Substitutions in a minibinder against a DUF3052 family protein

The target is a DUF3052 family protein from a Chloroflexota bacterium.

Target sequence: MLPELKKLGVVAGQKILVHRAPKSFTQELRDYALPDTLISTRPAAHAQYDMIFHFAAPDEELDALFAEMARALQADGALWVVIPKAKQARALGYPYDGKRLIQAALKTTLVDNKTFAFSPDEQGTRFVLRKEFRGDR

Starting binder sequence: KAEVKGLIVDEDDGKAYFTVKKNGKETKHKAELVAEEELYLDSKIGDTKVKKLFLSPEDFMEYIKSL

The predicted pose of the binder on its target:
């Protein structure tokens, strides 16, 4: 079942990166069709995003991921990192879990603040810039 | 004049998808992704025929909104 996009913070006017997502998720965003949204499936060199959805692979380099994503977020932006839930993660050979995601993010300017079930088998963790790094923009 | 909704640049299939709302009517359209961030549109939007290359999705969106 696809997630409810409003609860994930998708609103009109956003610049959104949807990175490595299943086609069903990308289609849901397309069908949601909010005014003045720009959705890309690959990062652009100098873009900063209001929202990033990143579907992480088993071979993900977590430290590099969070360094790149921290740089790519707008000051008030949010990053959702999606991985399989524990049972499915074991079946797919994931060498890390949500705790490892959080540990990697905390080495950067990011902090987690929510989780959400993206589907029966996938969980997302939401990251934002810590308040001391949000400065005036 | 026009409103652009749900502009998604899908690098995996090489297309951009968008909806135009004008005068209470919604129509769905496609453009071709011909290079990184560059969109080519050869389509009719309302009464306007568009055959044009855009060097960024932002420029693309602003042009369509001006129709």
């Amino acid at each position: 079942m696809l997630p409810e996009l409003k609860k994930l913070g998708v609103v009109a006017g956003q610049k959104i990166l949807v990175h490595r997502a299943p086609k069903s998720f990308t289609q849901e965003l397309r069908d949601y069709a909010l005014p003045d949204t720009l959705i890309s499936t690959r990062p652009a060199a100098h873009a900063q995003y209001d929202m990033i959805f990143h579907f992480a692979a088993p071979d993900e380099e977590l430290d590099a991921l969070f360094a790149e994503m921290a740089r790519a977020l707008q000051a008030d932006g949010a990053l959702w990192v999606v991985i399989p839930k524990a049972k499915q993660a074991r079946a797919l050979g994931y060498p890390y879990d949500g705790k490892r995601l959080i540990q990697a993010a905390l080495k950067t300017t990011l902090v987690d603040n929510k989780t959400f079930a993206f589907s029966p088998d996938e969980q997302g963790t939401r990251f934002v810039l810590r308040k001391e790094f949000r400065g005036d923009r | 004049k026009a409103e652009v909704k749900g502009l998604i640049v899908d690098e995996d299939d090489g297309k951009a998808y968008f909806t135009v709302k004008k005068n209470g009517k919604e129509t769905k359209h496609k453009a071709e992704l011909v290079a990184e961030e560059e969109l080519y549109l050869d389509s009719k939007i309302g009464d306007t025929k568009v055959k044009k290359l855009f060097l960024s999705p932002e420029d693309f969106m602003e042009y369509i909104k001006s129709l």

All structures and binding effects here are computed estimates, and none has been tested experimentally.

1. Problem: Do the binder substitutions P57→Y and E58→Y compromise recognition of the target? Solution: Yes, predicted recognition is compromised. In the binder's helix, Y57 still rests against target L38, but Y58 loses the glutamate's salt bridge to target K15 and its contact with target L38. Binder M61 also leaves that leucine. The parent, meaning the best design so far, remains the starting sequence.

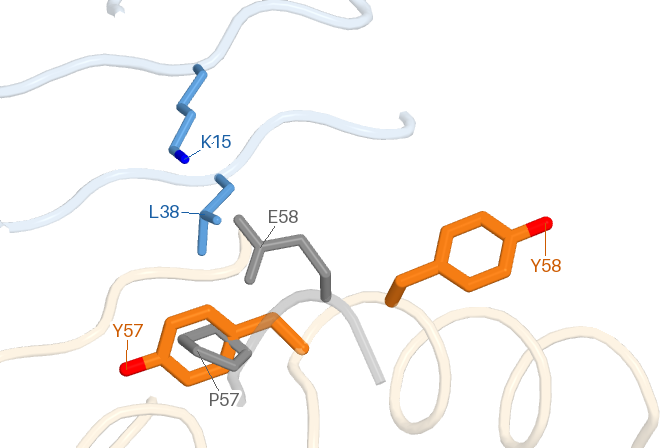
P57→Y and E58→Y beside target K15 and L38, with old side chains gray, new ones orange and target residues blue. Throughout, dashed lines are the polar contacts of just the one model drawn; the text counts only contacts that most of the models share.

2. Problem: Briefly, what do K5→L, E11→D and E37→N do to binding? Solution: They have essentially no predicted effect. In the binder's first strand, L5 covers target A33, L34 and P35 as lysine did. The shorter loop residue D11 keeps its backbone hydrogen bond to target T41 but lacks the glutamate's side-chain bonds to target T41 and R42, which therefore seem dispensable. The parent stays.

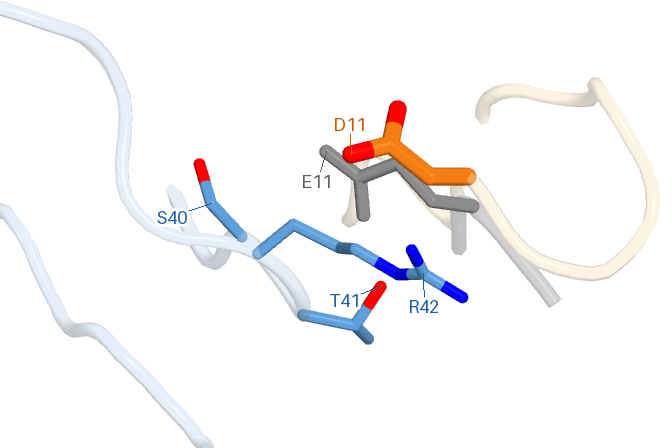
E11→D with target S40, T41 and R42.

3. Problem: Could you check whether L7→M, I8→E and E37→D give the target a stronger partner than the parent? Solution: No, a far weaker one is predicted, with no reliable placement on the target. In the parent's second strand, L7 forms backbone hydrogen bonds with target T37 and I39, while I8 lies against target R30 and I39. A carboxylate beside that nonpolar target isoleucine may be costly, though no substitution is tested alone. None is kept.

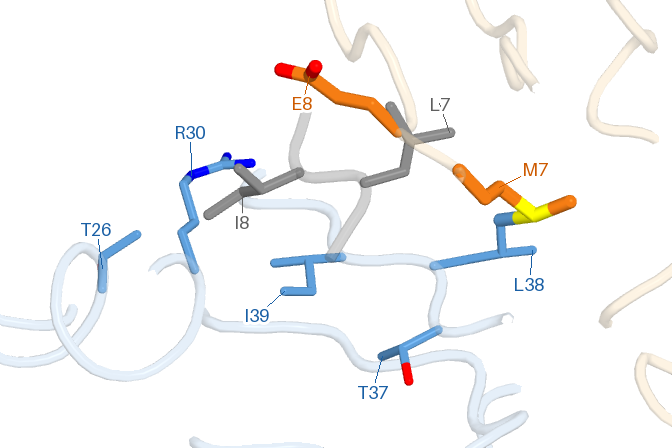
L7→M and I8→E with target T26, R30, T37, L38 and I39.

4. Problem: How does a candidate with G6→M and L7→M compare with the parent? Solution: It probably underperforms the parent and is dropped. Binder M7 preserves the strand pairing, and M6, in the preceding loop, adds side-chain contacts with target L29, A33, L34, T37 and I39. However, the glycine's hydrogen bond to target T37 disappears, and binder M61 loses target L38. The added bulk may shift how the binder sits.

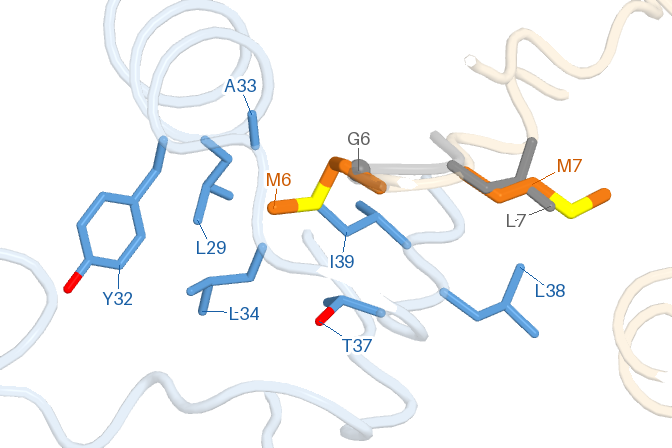
G6→M and L7→M with target L29, A33, L34 and T37 to I39.

5. Problem: Do E11→D and K65→P compromise recognition of the target? Solution: Yes, predicted recognition suffers severely, and no dependable complex emerges. Candidate 2 tolerates D11, so suspicion falls on P65. Proline removes the charge that pairs binder K65 with target D36 and, lacking a backbone amide hydrogen, may disturb the helix. The parent is retained.

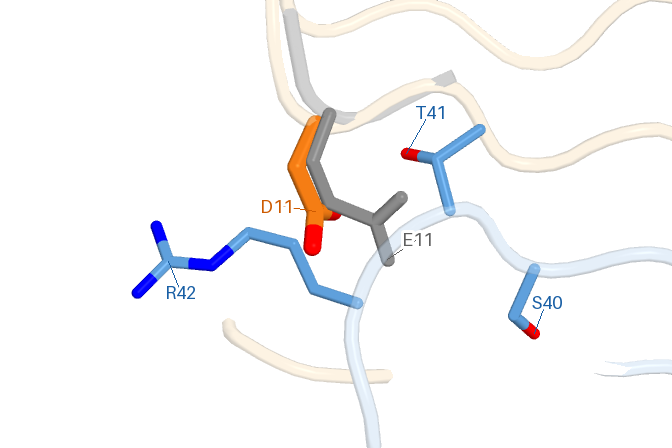
E11→D beside target S40, T41 and R42.

6. Problem: In brief, how do E58→D and M61→G affect binding? Solution: They greatly impair predicted binding, leaving the binder's position uncertain. In the parent's helix, E58 pairs with target K15, and M61 lies against target D36 and L38. Aspartate has a shorter reach, while glycine removes the packing surface and tends to loosen helices, so either could contribute. Both are discarded.

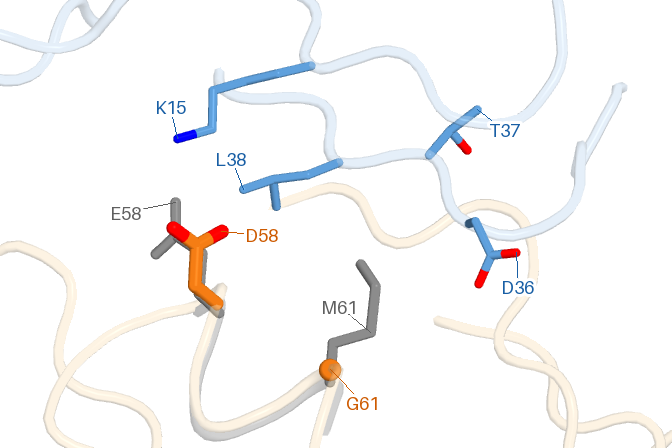
E58→D and M61→G with target K15, D36, T37 and L38.

7. Problem: Would G6→Q and Y17→P give the target a stronger partner than the parent? Solution: No, a much weaker one is expected, and its contacts cannot be assigned reliably. The parent's Y17 reaches from the third strand to target R30. Proline removes that ring and may break the strand, while glutamine may crowd the binder loop beside target L34. The parent stands.

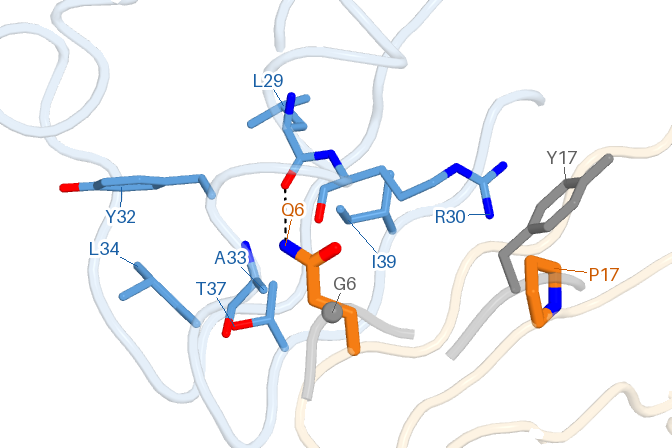
G6→Q and Y17→P with target L29, R30, Y32 to L34, T37 and I39.

8. Problem: How do V4→A and K5→R affect this binder relative to the parent? Solution: The candidate probably underperforms and is set aside. Binder A4 keeps the backbone bond to target D36, and R5 gains a hydrogen bond to the backbone of target A33 but leaves target L34. Binder E3 and M61 lose target P35 and L38, respectively. The lost packing may outweigh the new bond.

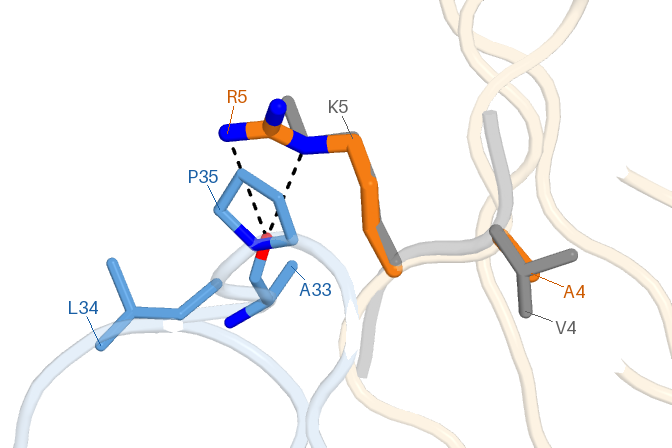
V4→A and K5→R with target A33, L34 and P35.

9. Problem: Is recognition of the target compromised by V4→S and M61→E? Solution: Yes, heavily so in the prediction, which finds no trustworthy binding arrangement. Binder E61 would put a negative charge beside acidic target D36 and nonpolar target L38, both contacted by the methionine. Serine also favors a strand less than valine does. Neither substitution is carried forward.

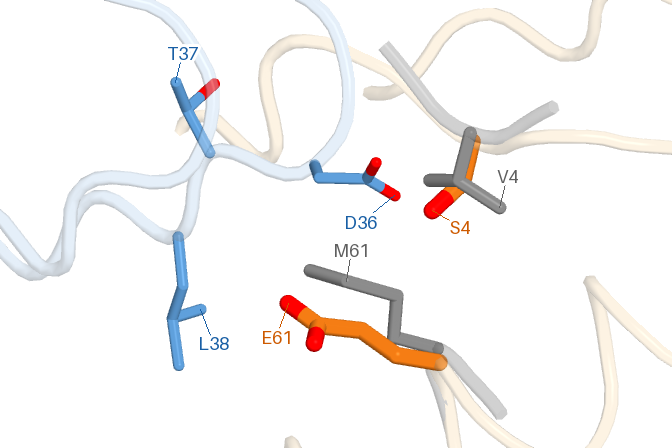
V4→S and M61→E laid onto the parent's pose, with target D36, T37 and L38.

10. Problem: In short, what do D10→V and E11→S mean for binding? Solution: They impair predicted binding. The parent's D10 sits against target T41, whereas V10 only grazes it. Binder S11 keeps the same contacts as the aspartate tolerated in candidate 2, which points tentatively to position 10 as the cause. The parent is unchanged.

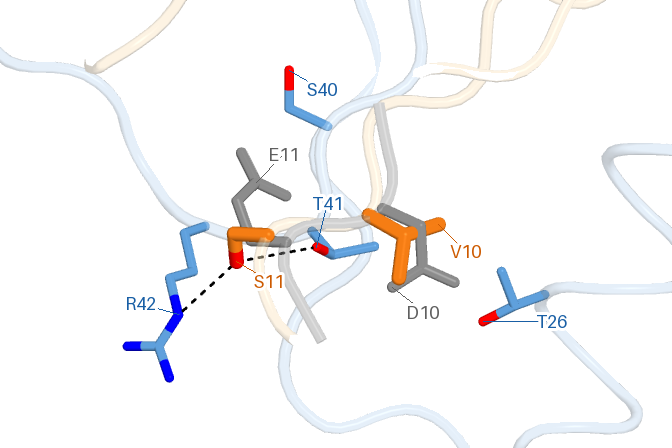
D10→V and E11→S with target T26, S40, T41 and R42.

11. Problem: Can you tell whether K5→Y, I8→W and Y17→E give the target a stronger partner? Solution: No, the modelled partner is weaker, and the parent stays. Binder Y5 keeps the lysine's contacts, W8 reaches additionally to target T26, L29 and T41, and E17 forms a salt bridge with target R30. Binder E3 and D10 lose target P35 and T41, respectively. With so much gained, the contacts do not readily explain the decline.

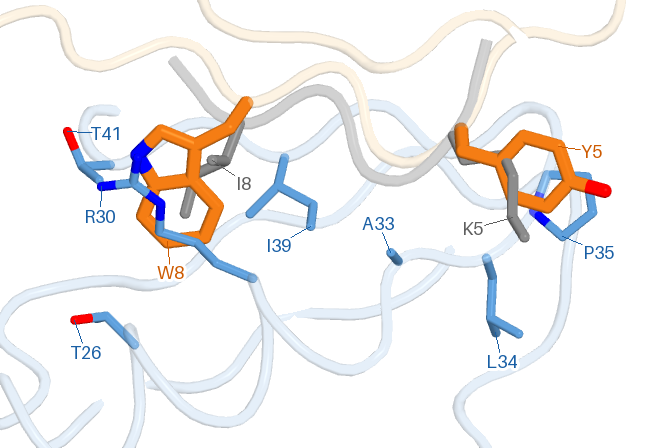
I8→W and K5→Y with target T26, R30, A33 to P35, I39 and T41.

12. Problem: How would you rate E11→D with E32→K against the parent? Solution: This candidate probably outperforms it and becomes the new parent. Binder D11 keeps the backbone bond to target T41 and the contact with target R42, while binder E37 settles against target A44. Position 32, in the binder's fourth strand, has no lasting target contact before or after. Since D11 brings no gain in candidate 2, the charge reversal may help indirectly, but the contacts leave this open.

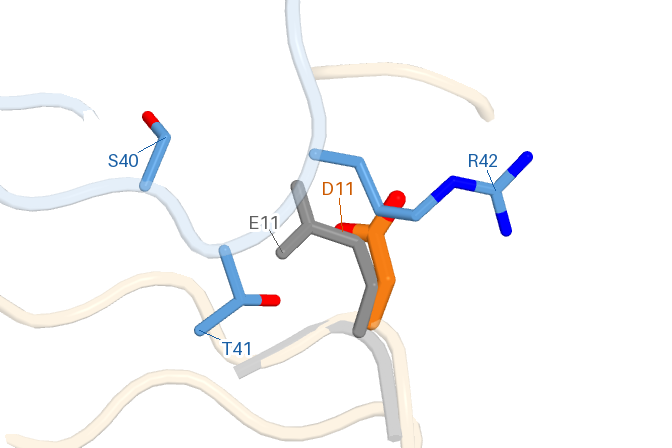
E11→D near target S40, T41 and R42.

13. Problem: Do K1→N, K5→L and I8→V compromise recognition of the target? Solution: No, predicted recognition improves, and all three join the parent. Binder N1 makes no stable target contact, L5 keeps target A33 and P35, and V8 keeps target R30 and I39. Valine suits a strand and may fit this surface more easily than isoleucine, but no new contact accounts for the gain.

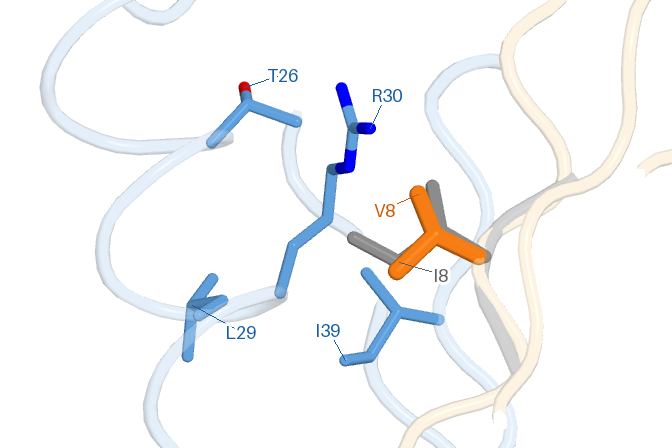
I8→V with target T26, L29, R30 and I39.

14. Problem: Briefly, how does binding respond to D11→S and E36→P? Solution: It is predicted to improve, and both are carried forward. Binder S11 holds target T41 and R42 as aspartate did, while P36 gives up the glutamate's faint contact with target P43, A44 and A45. Proline may stiffen its loop, or shedding negative charge may help, but the contacts offer no clear cause.

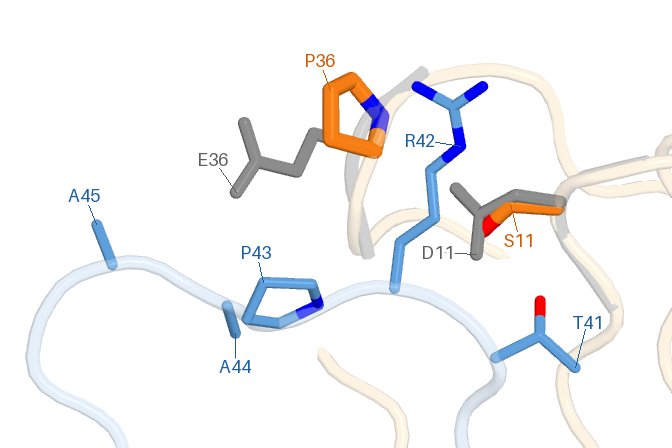
D11→S and E36→P with target T41 to A45.

15. Problem: Could L5→V, E37→Q and E58→L give the target a stronger partner than the parent? Solution: No, the computed partner is far weaker. Binder V5 trades target P35 for target L34, and Q37 still only brushes target A44. Binder L58 cannot form the salt bridge to target K15, and binder M61 and D10 lose target L38 and T41, respectively. As in candidate 1, the helix may have lost an anchor. The parent is kept.

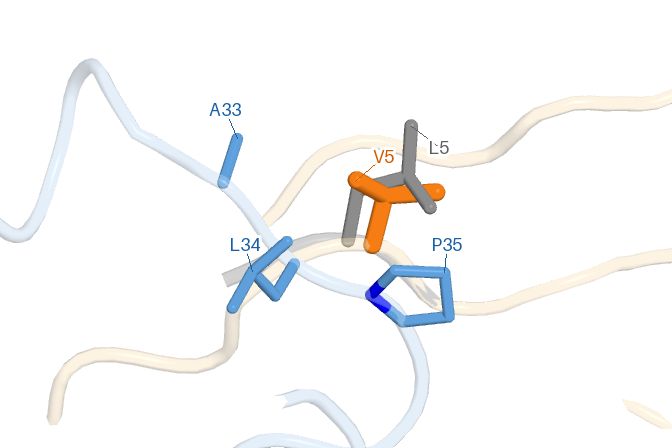
L5→V with target A33, L34 and P35.

16. Problem: How does the binder fare with S11→D and L55→N, compared with the parent? Solution: It probably matches the parent, which stays. Binder D11 adds a salt bridge to target R42, and binder D10 and D13 pair with target K23, while loop residue 55 still has no settled target contact. Exposed charge pairs compete with water, which may explain the lack of net benefit.

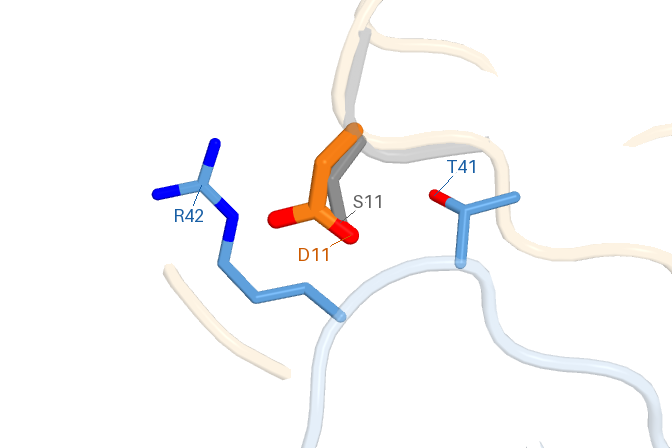
S11→D with target T41 and R42.

17. Problem: Do L5→F, E37→N and E58→L compromise recognition of the target? Solution: Yes, predicted recognition falls sharply, and the parent remains. Binder F5 adds contact with target L34, and N37 stays marginal at target A44. Binder L58 again forfeits the salt bridge to target K15, and M61 again leaves target L38. The parallel with candidate 15 implicates E58→L without isolating it.

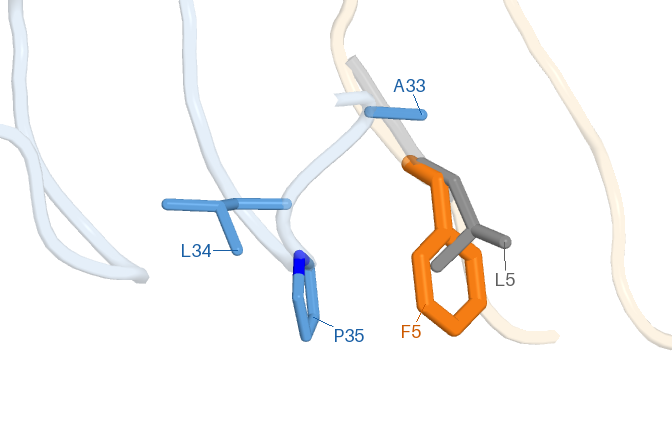
L5→F with target A33, L34 and P35.

18. Problem: What do L7→H and D10→S do to binding? Solution: They severely impair predicted binding, and no convincing docking is found. Histidine puts a polar ring where the parent's L7 meets target L38, in the middle of the paired strand. Serine may also weaken the contact that binder D10 makes with target T41. Neither is adopted.

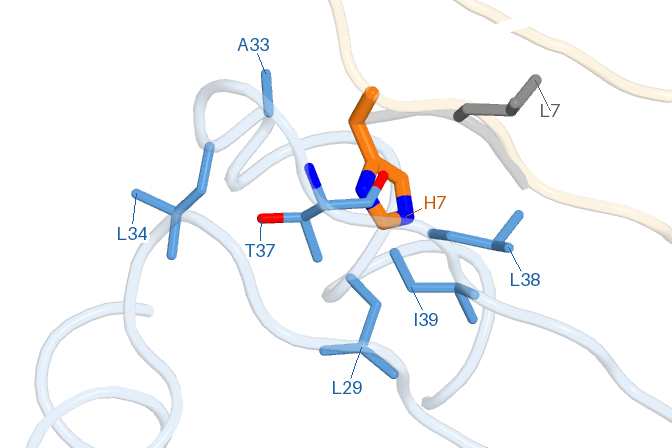
L7→H laid onto the parent's pose, with target L29, A33, L34 and T37 to I39.

19. Problem: How does a candidate carrying L5→F and G6→E measure up to the parent? Solution: It probably underperforms by a wide margin and is dropped. Binder E6 gains hydrogen bonds to the backbone of target A33 and L34 and lies against target T37 and I39. Meanwhile, binder F5 loses target A33, and M61 loses target L38. As with methionine and glutamine, a large side chain at binder position 6 may disturb the surrounding fit.

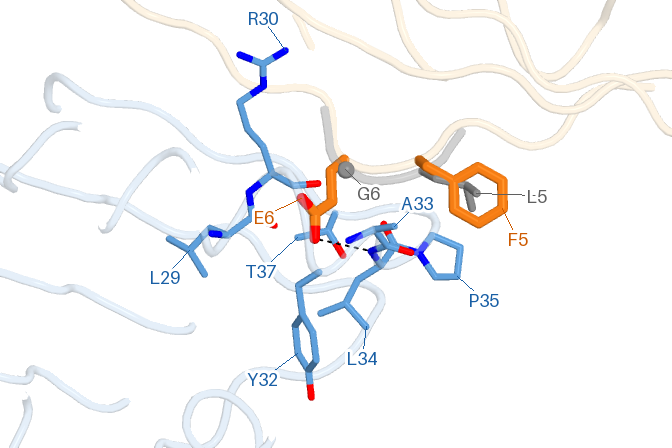
G6→E and L5→F with target L29, R30, Y32 to P35 and T37.

The best design overall is candidate 14, which is predicted to bind far better than the start and has a confidently modelled interface. It accumulates K1→N, K5→L, I8→V, E11→S (by way of aspartate), E32→K and E36→P.

Final binder sequence: NAEVLGLVVDSDDGKAYFTVKKNGKETKHKAKLVAPEELYLDSKIGDTKVKKLFLSPEDFMEYIKSL

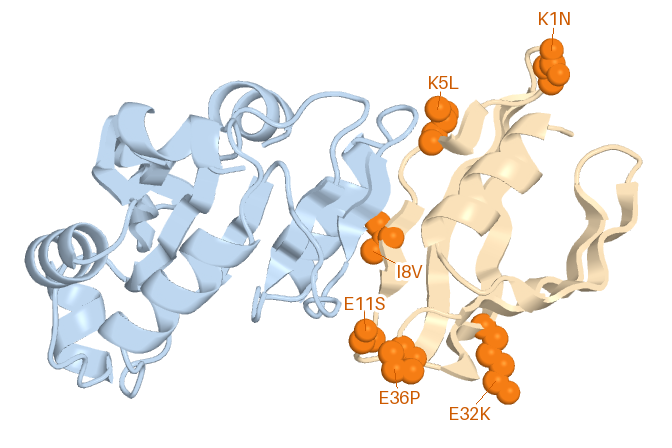
The whole final complex, with the target pale blue, the binder pale orange and side chains that differ from the start as orange spheres.

The predictions favor a binder that pairs its backbone with the target's: binder V4 with target D36, G6 with target L34, L7 with target T37 and I39, and V9 with target I39 and T41. Along this stretch of the binder, they favor glycine at 6, leucine at 7, a compact nonpolar residue at 8 and aspartate at 10. Leucine serves at 5, and serine or aspartate suffices at 11, where the backbone supplies the hydrogen bond. Nearby, binder Y17 lies against target R30.

In the binder's helix, they favor nonpolar P57 and M61 against target L38, flanked by binder E58 pairing with target K15 and binder K65 with target D36. They disfavor losing those charge pairs, adding bulk at binder position 6, placing polar or charged groups at 7, 8 or 61, and introducing proline at 17 or 65. Extra contacts alone do not reliably help, especially when binder M61 loses target L38. Because every candidate combines substitutions, these preferences for individual positions remain inferences.